# A nanobody against a DUF503 domain-containing protein

The target is a DUF503 domain-containing protein from Bacillota, and the sequence used here may be a single domain of it. The binding site spans a helix rich in glutamates and a neighboring strand. Every structure and binding outcome below is a prediction from modelled complexes, and none is a measurement.

Target sequence: MIVGTAKIYLYANWVHSLKEKRMVIKSIIGKAKHRFNISIAEIENQDYHQSIVIGIACVSNSTRMANTVIQNVIEFIEENTEAVVEKVETEIL

Starting nanobody: QVQLVESGGGLVQAEGSLRLSCLVSGDIFSNYSAGWYRQAPGKQREFVARIFTSGRIKYADSVRGRFTISKDNSKKTLYLQMGSLQPEDTAVYYCRLLVTTIYWGQGTQVTVSS

Co-folded model of the target and the binder:
């Protein structure tokens, strides 16, 4: 059993409240869950307005497939938000 | 190891044009998302243009219709053709690759004078 994971670091420069942040995060997570069979959540920096850290996990039978899913999810997020993806940390378990 | 080398920046008058190049070297090849970002003094880095692995292209609203992103896989080079340049386009321009991790170039300065 292969588990692909990623931490996705985003910066949303227009966000000035936790309410606005929750709207951005809810939109990203909702769209990604609808499109992909993954676990996804905000995992860090919950108290920061502009810094968003989203974690994802997928189950796969190969490292190549896990990496493909991770790449597709990140590209989907970038297509569907104005927040800038500044850093990605991936780990295949 | 992946290296990104930008070139083509410089000083240009308003309404002028520049073409930026980003040479990709190292072991990573094909199946990457590639794009251009920029950072003006005192501002946060912002998205300019991206080509996804699917071949779809996205532009920032502020540059749509003026800038054209392209890539040549045989030359391992990403391009940004910038037209109708304005002083507000003055920034350091970075190329970026995404293949389950992010690689950034060192940046190339673009200055647009009035």
């Amino acid at each position: 059993m292969i588990v692909g994971t990623a931490k996705i670091y985003l910066y949303a420069n227009w966000v000035h409240s936790l309410k606005e942040k929750r709207m951005v995060i809810k939109s990203i997570i909702g769209k990604a869950k609808h499109r992909f069979n993954i676990s996804i959540a905000e995992i860090e920096n919950q108290d920061y307005h502009q810094s968003i850290v989203i974690g994802i996990a997928c189950v796969s039978n190969s490292t190549r497939m896990a990496n493909t899913v991770i790449q597709n999810v990140i590209e989907f997020i970038e297509e569907n938000t104005e927040a800038v993806v500044e850093k990605v940390e991936t780990e295949i378990l | 190891q992946v290296q990104l080398v930008e070139s083509g920046g410089g000083l240009v008058q308003a309404e002028g044009s520049l073409r930026l190049s980003c040479l990709v070297s190292g072991d990573i090849f094909s199946n990457y998302s590639a794009g251009w970002y920029r950072q003006a003094p005192g501002k946060q880095r912002e998205f300019v243009a991206r080509i996804f692995t699917s071949g779809r292209i996205k532009y920032a609203d502020s540059v749509r219709g003026r800038f054209t992103i392209s890539k040549d896989n045989s030359k391992k080079t990403l391009y940004l053709q910038m037209g109708s340049l304005q002083p507000e386009d003055t920034a350091v321009y970075y190329c970026r690759l995404l293949v389950t991790t992010i690689y950034w170039g060192q940046g190339t300065q673009v200055t647009v004078s009035s």

Numbering is sequential along each chain and follows no antibody scheme. Each trial mutates the working design, meaning the best design so far, and is compared with it.

## CDR1 and CDR3 along the helix

Trial 1. The binder's Ser33, in CDR1, rests against the target's Glu75. What does S33N do?

Prediction: Computed binding goes up, and the mutation enters the working design. Asn33 keeps the contact and adds hydrogen bonds to the target's Glu75 and Glu78. Its longer amide side chain plausibly reaches carboxylates that serine cannot.

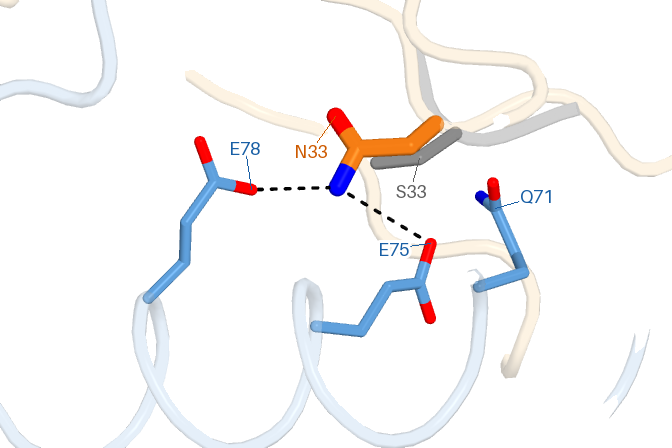
S33N beside target Gln71, Glu75 and Glu78, with the old side chain in gray, the new one in orange and target residues in blue. Here and below, any dashes link polar atoms that lie close in one sampled model; the description keeps to bonds found in a majority of the models.

Trial 2. What follows from making T100L and T101R together in CDR3?

Prediction: The modelled interface improves, and both mutations are carried forward. The binder's Thr100 lies against the target's Asn67 and Gln71, with backbone hydrogen bonds to Gln71 and Thr90. Leu100 retains all this and extends its packing to Ile70 and Thr90. Next door, Thr101 hydrogen-bonds to the backbone of target Val88, which Arg101 only grazes. Added nonpolar contact is a likely explanation, though this trial cannot separate the mutations.

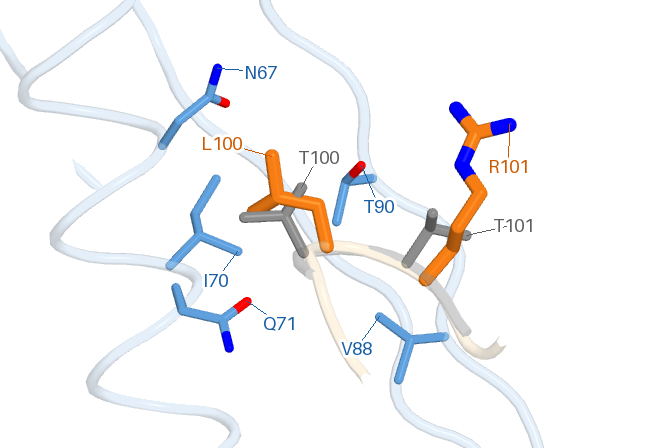
T100L and T101R with target Asn67, Ile70, Gln71, Val88 and Thr90.

Trial 3. How does an aromatic ring fare at the same CDR3 position, with L100F?

Prediction: Predicted affinity is far lower, so Leu100 stays. Phe100 preserves the backbone hydrogen bonds and still meets the target's Asn67 and Gln71, but no longer nestles against Ile70 and Thr90. A flat, rigid ring seems to fit between helix and strand less well than a branched chain.

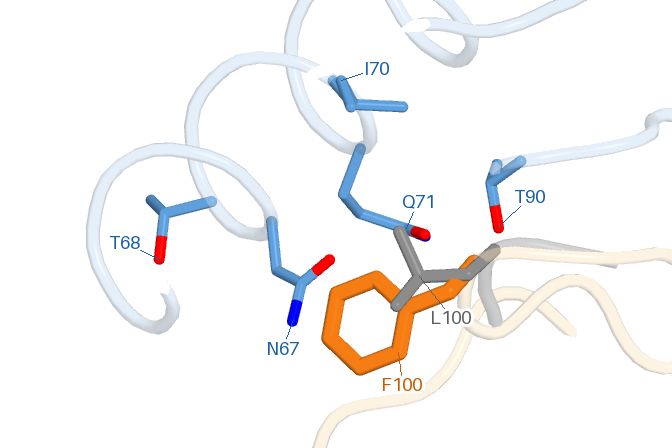
L100F with target Asn67, Thr68, Ile70, Gln71 and Thr90.

Trial 4. What happens when L100Q puts an amide there?

Prediction: The result is a large predicted loss, and the mutation is dropped. Of leucine's contacts, Gln100 retains only the packing against target Asn67 and the backbone hydrogen bond to Thr90. A polar tip is probably a poor partner for the hydrocarbon side chain of Ile70.

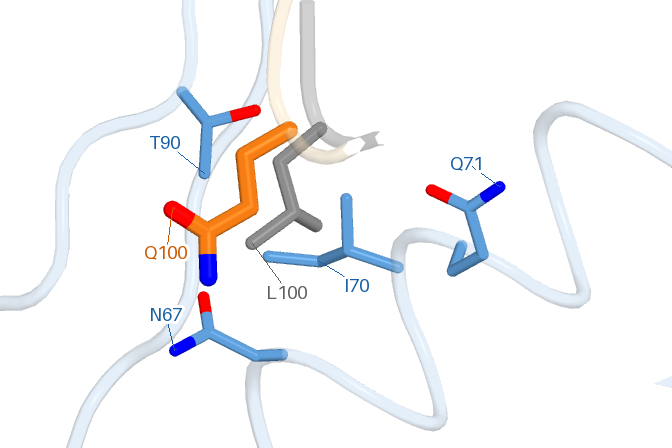
L100Q with target Asn67, Ile70, Gln71 and Thr90.

Trial 5. Back in CDR1, what is the effect of N33H?

Prediction: The mutation is predicted to be harmless, with no clear gain, and Asn33 remains. Like asparagine, His33 touches the target's Glu75 and hydrogen-bonds to Glu78. It also leans on Glu78, while the binder's Phe52 and Thr53 lose their packing against Glu75. These changes may roughly cancel.

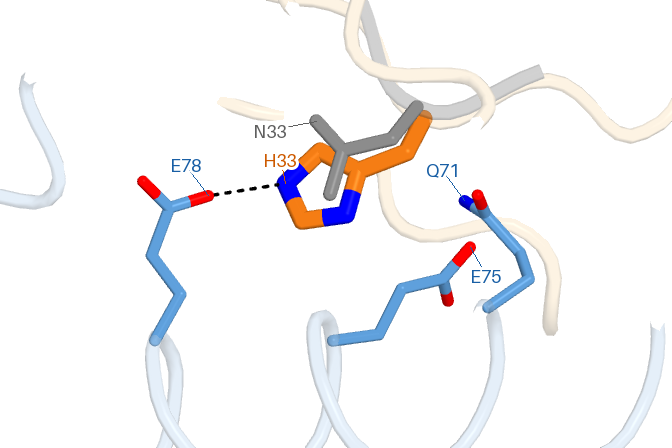
N33H with target Gln71, Glu75 and Glu78.

## Around the target's Glu78

Trial 6. The binder's Arg50, in CDR2, forms a salt bridge with target Glu78. What comes of pairing R50G with L100D in CDR3?

Prediction: Computed binding goes down sharply, and neither mutation is kept. Gly50 has no side chain to reach Glu78. Asp100 gives up leucine's packing and backbone hydrogen bonds, merely brushing target Thr90. Removing a charge partner and placing a carboxylate near Ile70 could each be costly, and their shares are unknown.

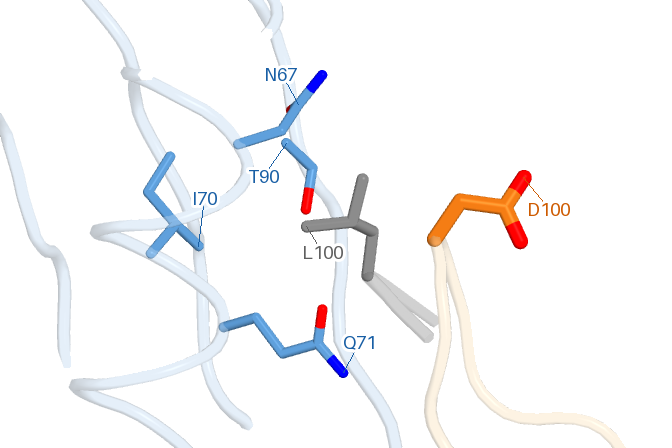
L100D, one of this trial's two mutations, with target Asn67, Ile70, Gln71 and Thr90.

Trial 7. How does CDR2 respond to R50E together with F52Y?

Prediction: The modelled interface deteriorates greatly, leaving the working design unchanged. Glu50 replaces the salt bridge with a negative charge close to the target's Glu78. Where Phe52 lies across target Glu75 and Glu79, Tyr52 lies across Glu78 and Glu79, and the binder's Thr53 loses its backbone hydrogen bond to Glu75. Charge repulsion is the natural suspect, but the pair alone cannot establish that.

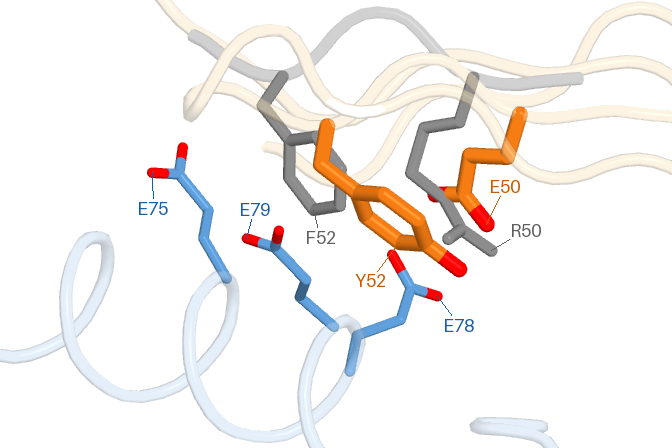
R50E and F52Y with target Glu75, Glu78 and Glu79.

Trial 8. The binder's Arg96 sits at the base of CDR3. What does R96L do?

Prediction: It is predicted to be very harmful and is discarded. Arg96 forms a salt bridge with target Glu78 and a hydrogen bond to the backbone of Val85, linking helix and strand. Leu96, shorter and uncharged, makes no lasting contact. The binder's framework residues Tyr37 and Phe47 pick up contacts with target Val85 and Val84, respectively, but these apparently cannot compensate.

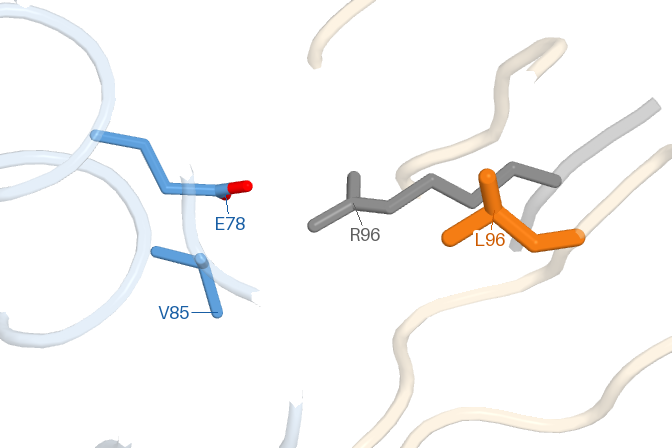
R96L with target Glu78 and Val85.

## CDR3 near the target's Ile70

Trial 9. What if L100T restores the original threonine while the binder's Arg101 stays in place?

Prediction: Predicted affinity is much lower, and Leu100 is retained. No reliable binding pose emerges, so the contacts of Thr100 cannot be described. The comparison does show that Arg101 without the leucine does not reproduce the predicted gain of trial 2.

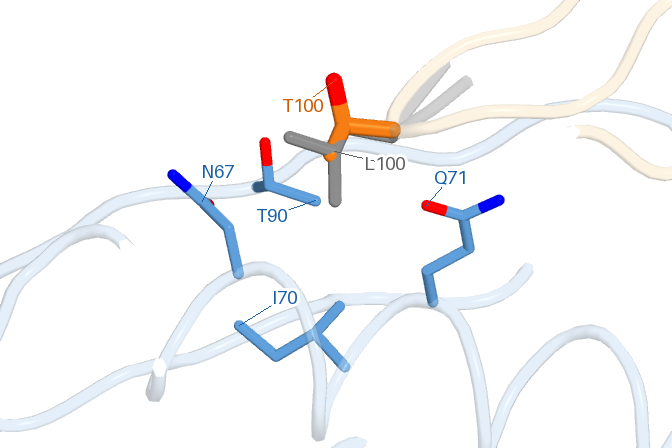
L100T with target Asn67, Ile70, Gln71 and Thr90.

## CDR2 over the glutamates

Trial 10. What is the effect of reversing a CDR2 charge with K58E?

Prediction: Computed binding is about the same, and the working design keeps Lys58. In this design the lysine only skims the target's Glu78 and Glu79, and Glu58 has no persistent contact, which suggests a peripheral position. The binder's Arg50 also loses its salt bridge to Glu78, while Phe29, Asn33 and Ser54 gain contacts along the helix. That bridge may therefore be dispensable when other interactions take over.

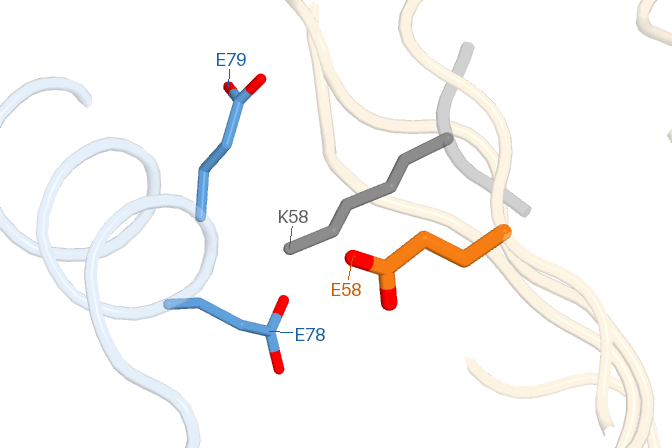
K58E with target Glu78 and Glu79.

Trial 11. How does F52Y fare by itself?

Prediction: This is a predicted gain, and Tyr52 joins the working design. It covers the target's Glu75 and Glu79 just as phenylalanine does, and the binder's Arg96 loses its hydrogen bond to Val85, so the contacts do not explain the result. The hydroxyl may simply suit these polar surroundings. The outcome also points to R50E as the likely cause of the loss in trial 7.

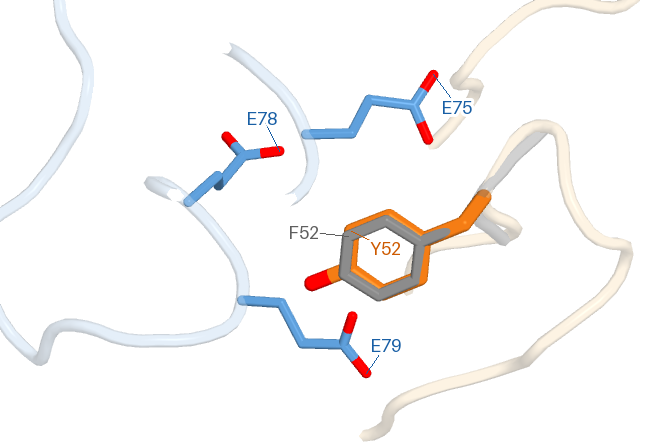
F52Y with target Glu75, Glu78 and Glu79.

Trial 12. What happens with a smaller ring at that position, Y52H?

Prediction: Computed binding goes down steeply, so tyrosine stays. His52 touches target Glu79 but not Glu75, and the binder's Thr53 loses its backbone hydrogen bond to Glu75. New salt bridges from binder Arg50 to Glu79 and from Lys58 to Glu82 do not rescue it. The broader ring of phenylalanine or tyrosine probably covers this stretch of helix better.

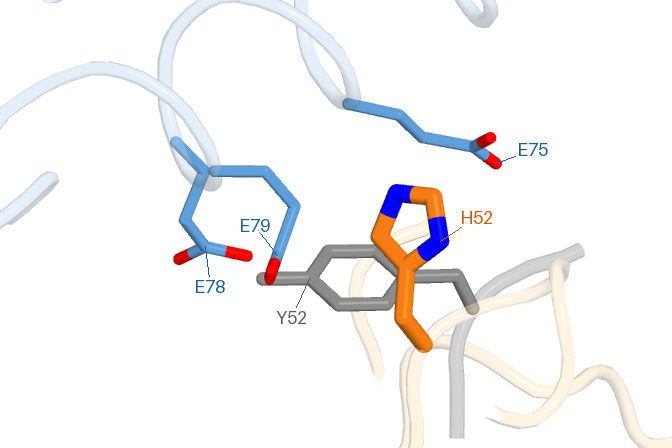
Y52H with target Glu75, Glu78 and Glu79.

## The helix face from Asn67 to Glu79

Trial 13. What results from R96K and L98T together in CDR3?

Prediction: The pair is predicted to be strongly harmful and is set aside. Beforehand, the binder's Arg96 pairs with target Glu78, while Leu98 rests on Ile74 and hydrogen-bonds to Gln71 through its backbone. The variant has no dependable pose. Lysine keeps the charge but lacks arginine's reach, and threonine offers less nonpolar surface than leucine, so either could be responsible.

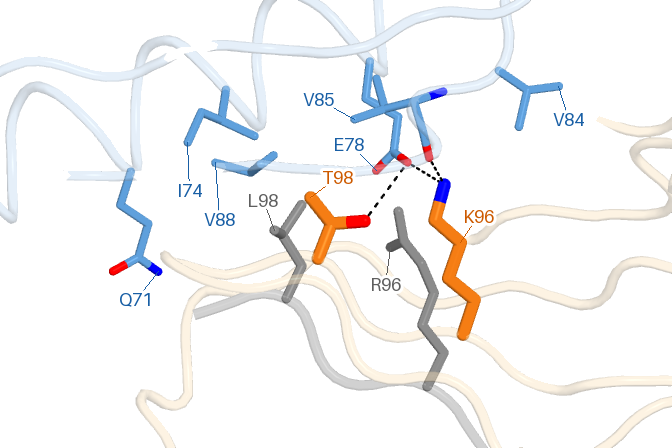
R96K and L98T with target Gln71, Ile74, Glu78, Val84, Val85 and Val88.

Trial 14. How does the binder fare with added positive charge, N33R in CDR1 and L100K in CDR3?

Prediction: Predicted affinity is far lower, and both mutations are rejected. The complex is too uncertain to show what replaces the contacts of Asn33 with target Glu75 and Glu78, or those of Leu100 around Ile70. Earlier substitutions of Leu100 make the lysine a plausible cause, but the effect of Arg33 is unresolved. Positive charge does not automatically help against an acidic site.

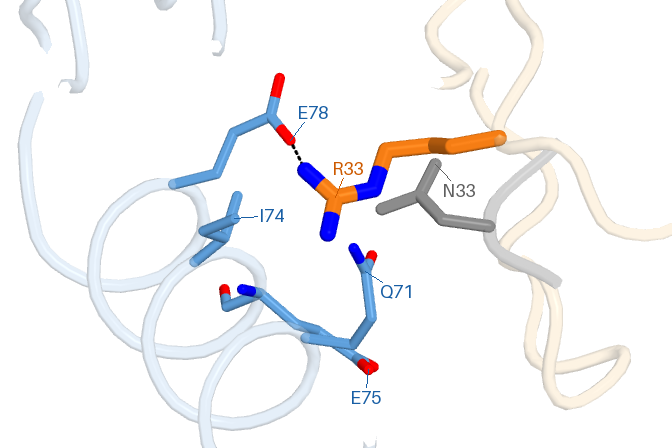
N33R, one of this trial's two mutations, with target Gln71, Ile74, Glu75 and Glu78.

Trial 15. What does a small nonpolar side chain do in CDR3, with L100A?

Prediction: The modelled interface deteriorates markedly, and Leu100 remains. Ala100 makes only glancing contact with the target's Gln71, Val88 and Thr90, losing both the packing and the backbone hydrogen bonds. With phenylalanine also faring poorly, this suggests that size and shape matter here along with nonpolar character.

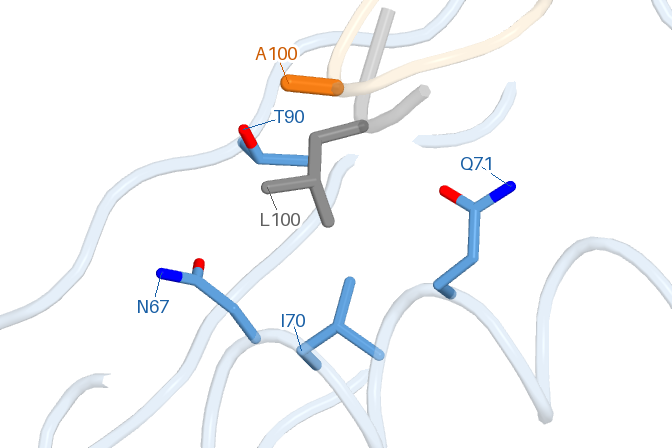
L100A with target Asn67, Ile70, Gln71 and Thr90.

Trial 16. The binder's Val99, in CDR3, makes only faint contact with target Gln71. What is the effect of V99S?

Prediction: The mutation is predicted to be helpful and is adopted. Ser99 hydrogen-bonds to Gln71, and the binder shifts its pose. In CDR1, Phe29 and the backbone of Asn31 now engage Gln71, and Asn33 bonds to the backbone of Glu75. In exchange, Tyr52 loses its packing against Glu75 and Thr53 its hydrogen bonds to that residue. The benefit may come from the whole rearrangement as much as from the new hydroxyl.

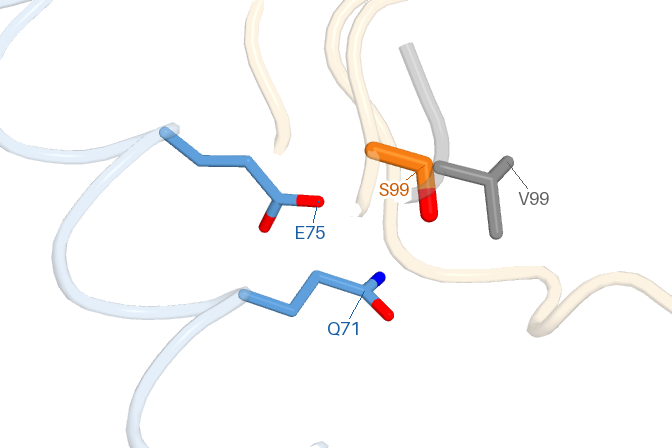
V99S with target Gln71 and Glu75.

Trial 17. What does R56H do in CDR2?

Prediction: Computed binding holds roughly steady, and Arg56 is kept. The arginine lies against target Glu79, forming a salt bridge and a hydrogen bond to its backbone, whereas His56 offers only hydrogen bonding. The binder's Ser99 also trades its hydrogen bond to Gln71 for simple packing, and Phe29 loses its hold there. None of these lost contacts appears indispensable.

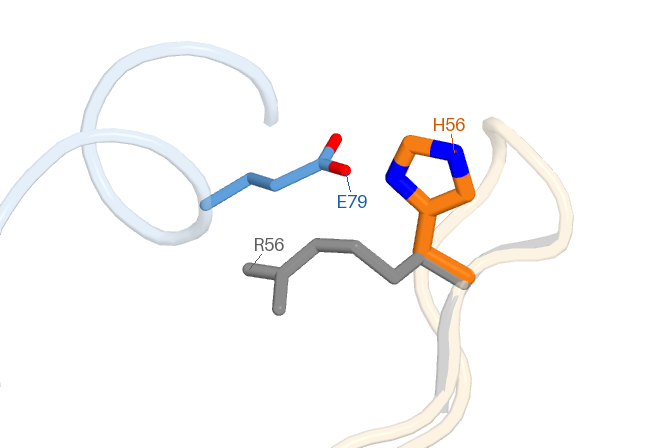
R56H with target Glu79.

## What this target wants from a binder

The best design overall comes from trial 16 and carries S33N, F52Y, V99S, T100L and T101R. Its predicted binding is far better than that of the starting nanobody, and its interface is modelled with confidence.

Final nanobody: QVQLVESGGGLVQAEGSLRLSCLVSGDIFSNYNAGWYRQAPGKQREFVARIYTSGRIKYADSVRGRFTISKDNSKKTLYLQMGSLQPEDTAVYYCRLLSLRIYWGQGTQVTVSS

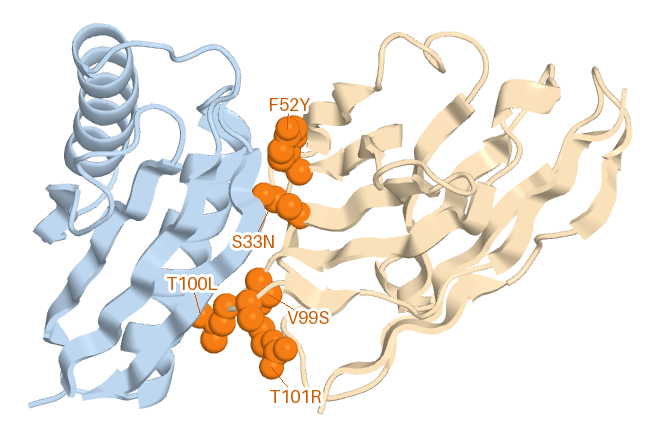
The whole final complex, with the target in pale blue, the binder in pale orange and side chains that differ from the start as orange spheres.

The predictions favor a CDR3 that spans helix and strand. Leucine at binder position 100 fits among the target's Asn67, Ile70, Gln71 and Thr90, and smaller, aromatic and polar replacements all bring large predicted losses. Arg96 links target Glu78 to the backbone of Val85. Leu98 and Ile102 add nonpolar contact around target Ile74 and Val85, though neither is tested alone. Serine is preferred to valine at position 99, beside Gln71.

Over the target's Glu75, Glu78 and Glu79, the predictions favor a modest hydrogen-bonding side chain at binder position 33, either asparagine or histidine, along with tyrosine at 52 and arginine at 50. Positions 56 and 58 look more forgiving, and Arg101 has no demonstrated benefit of its own.

The changes to avoid, according to the predictions, are replacing the binder's Leu100, removing the charged reach of Arg96, shrinking the ring at 52 to histidine and, most likely, putting an acid at 50 next to the target's Glu78.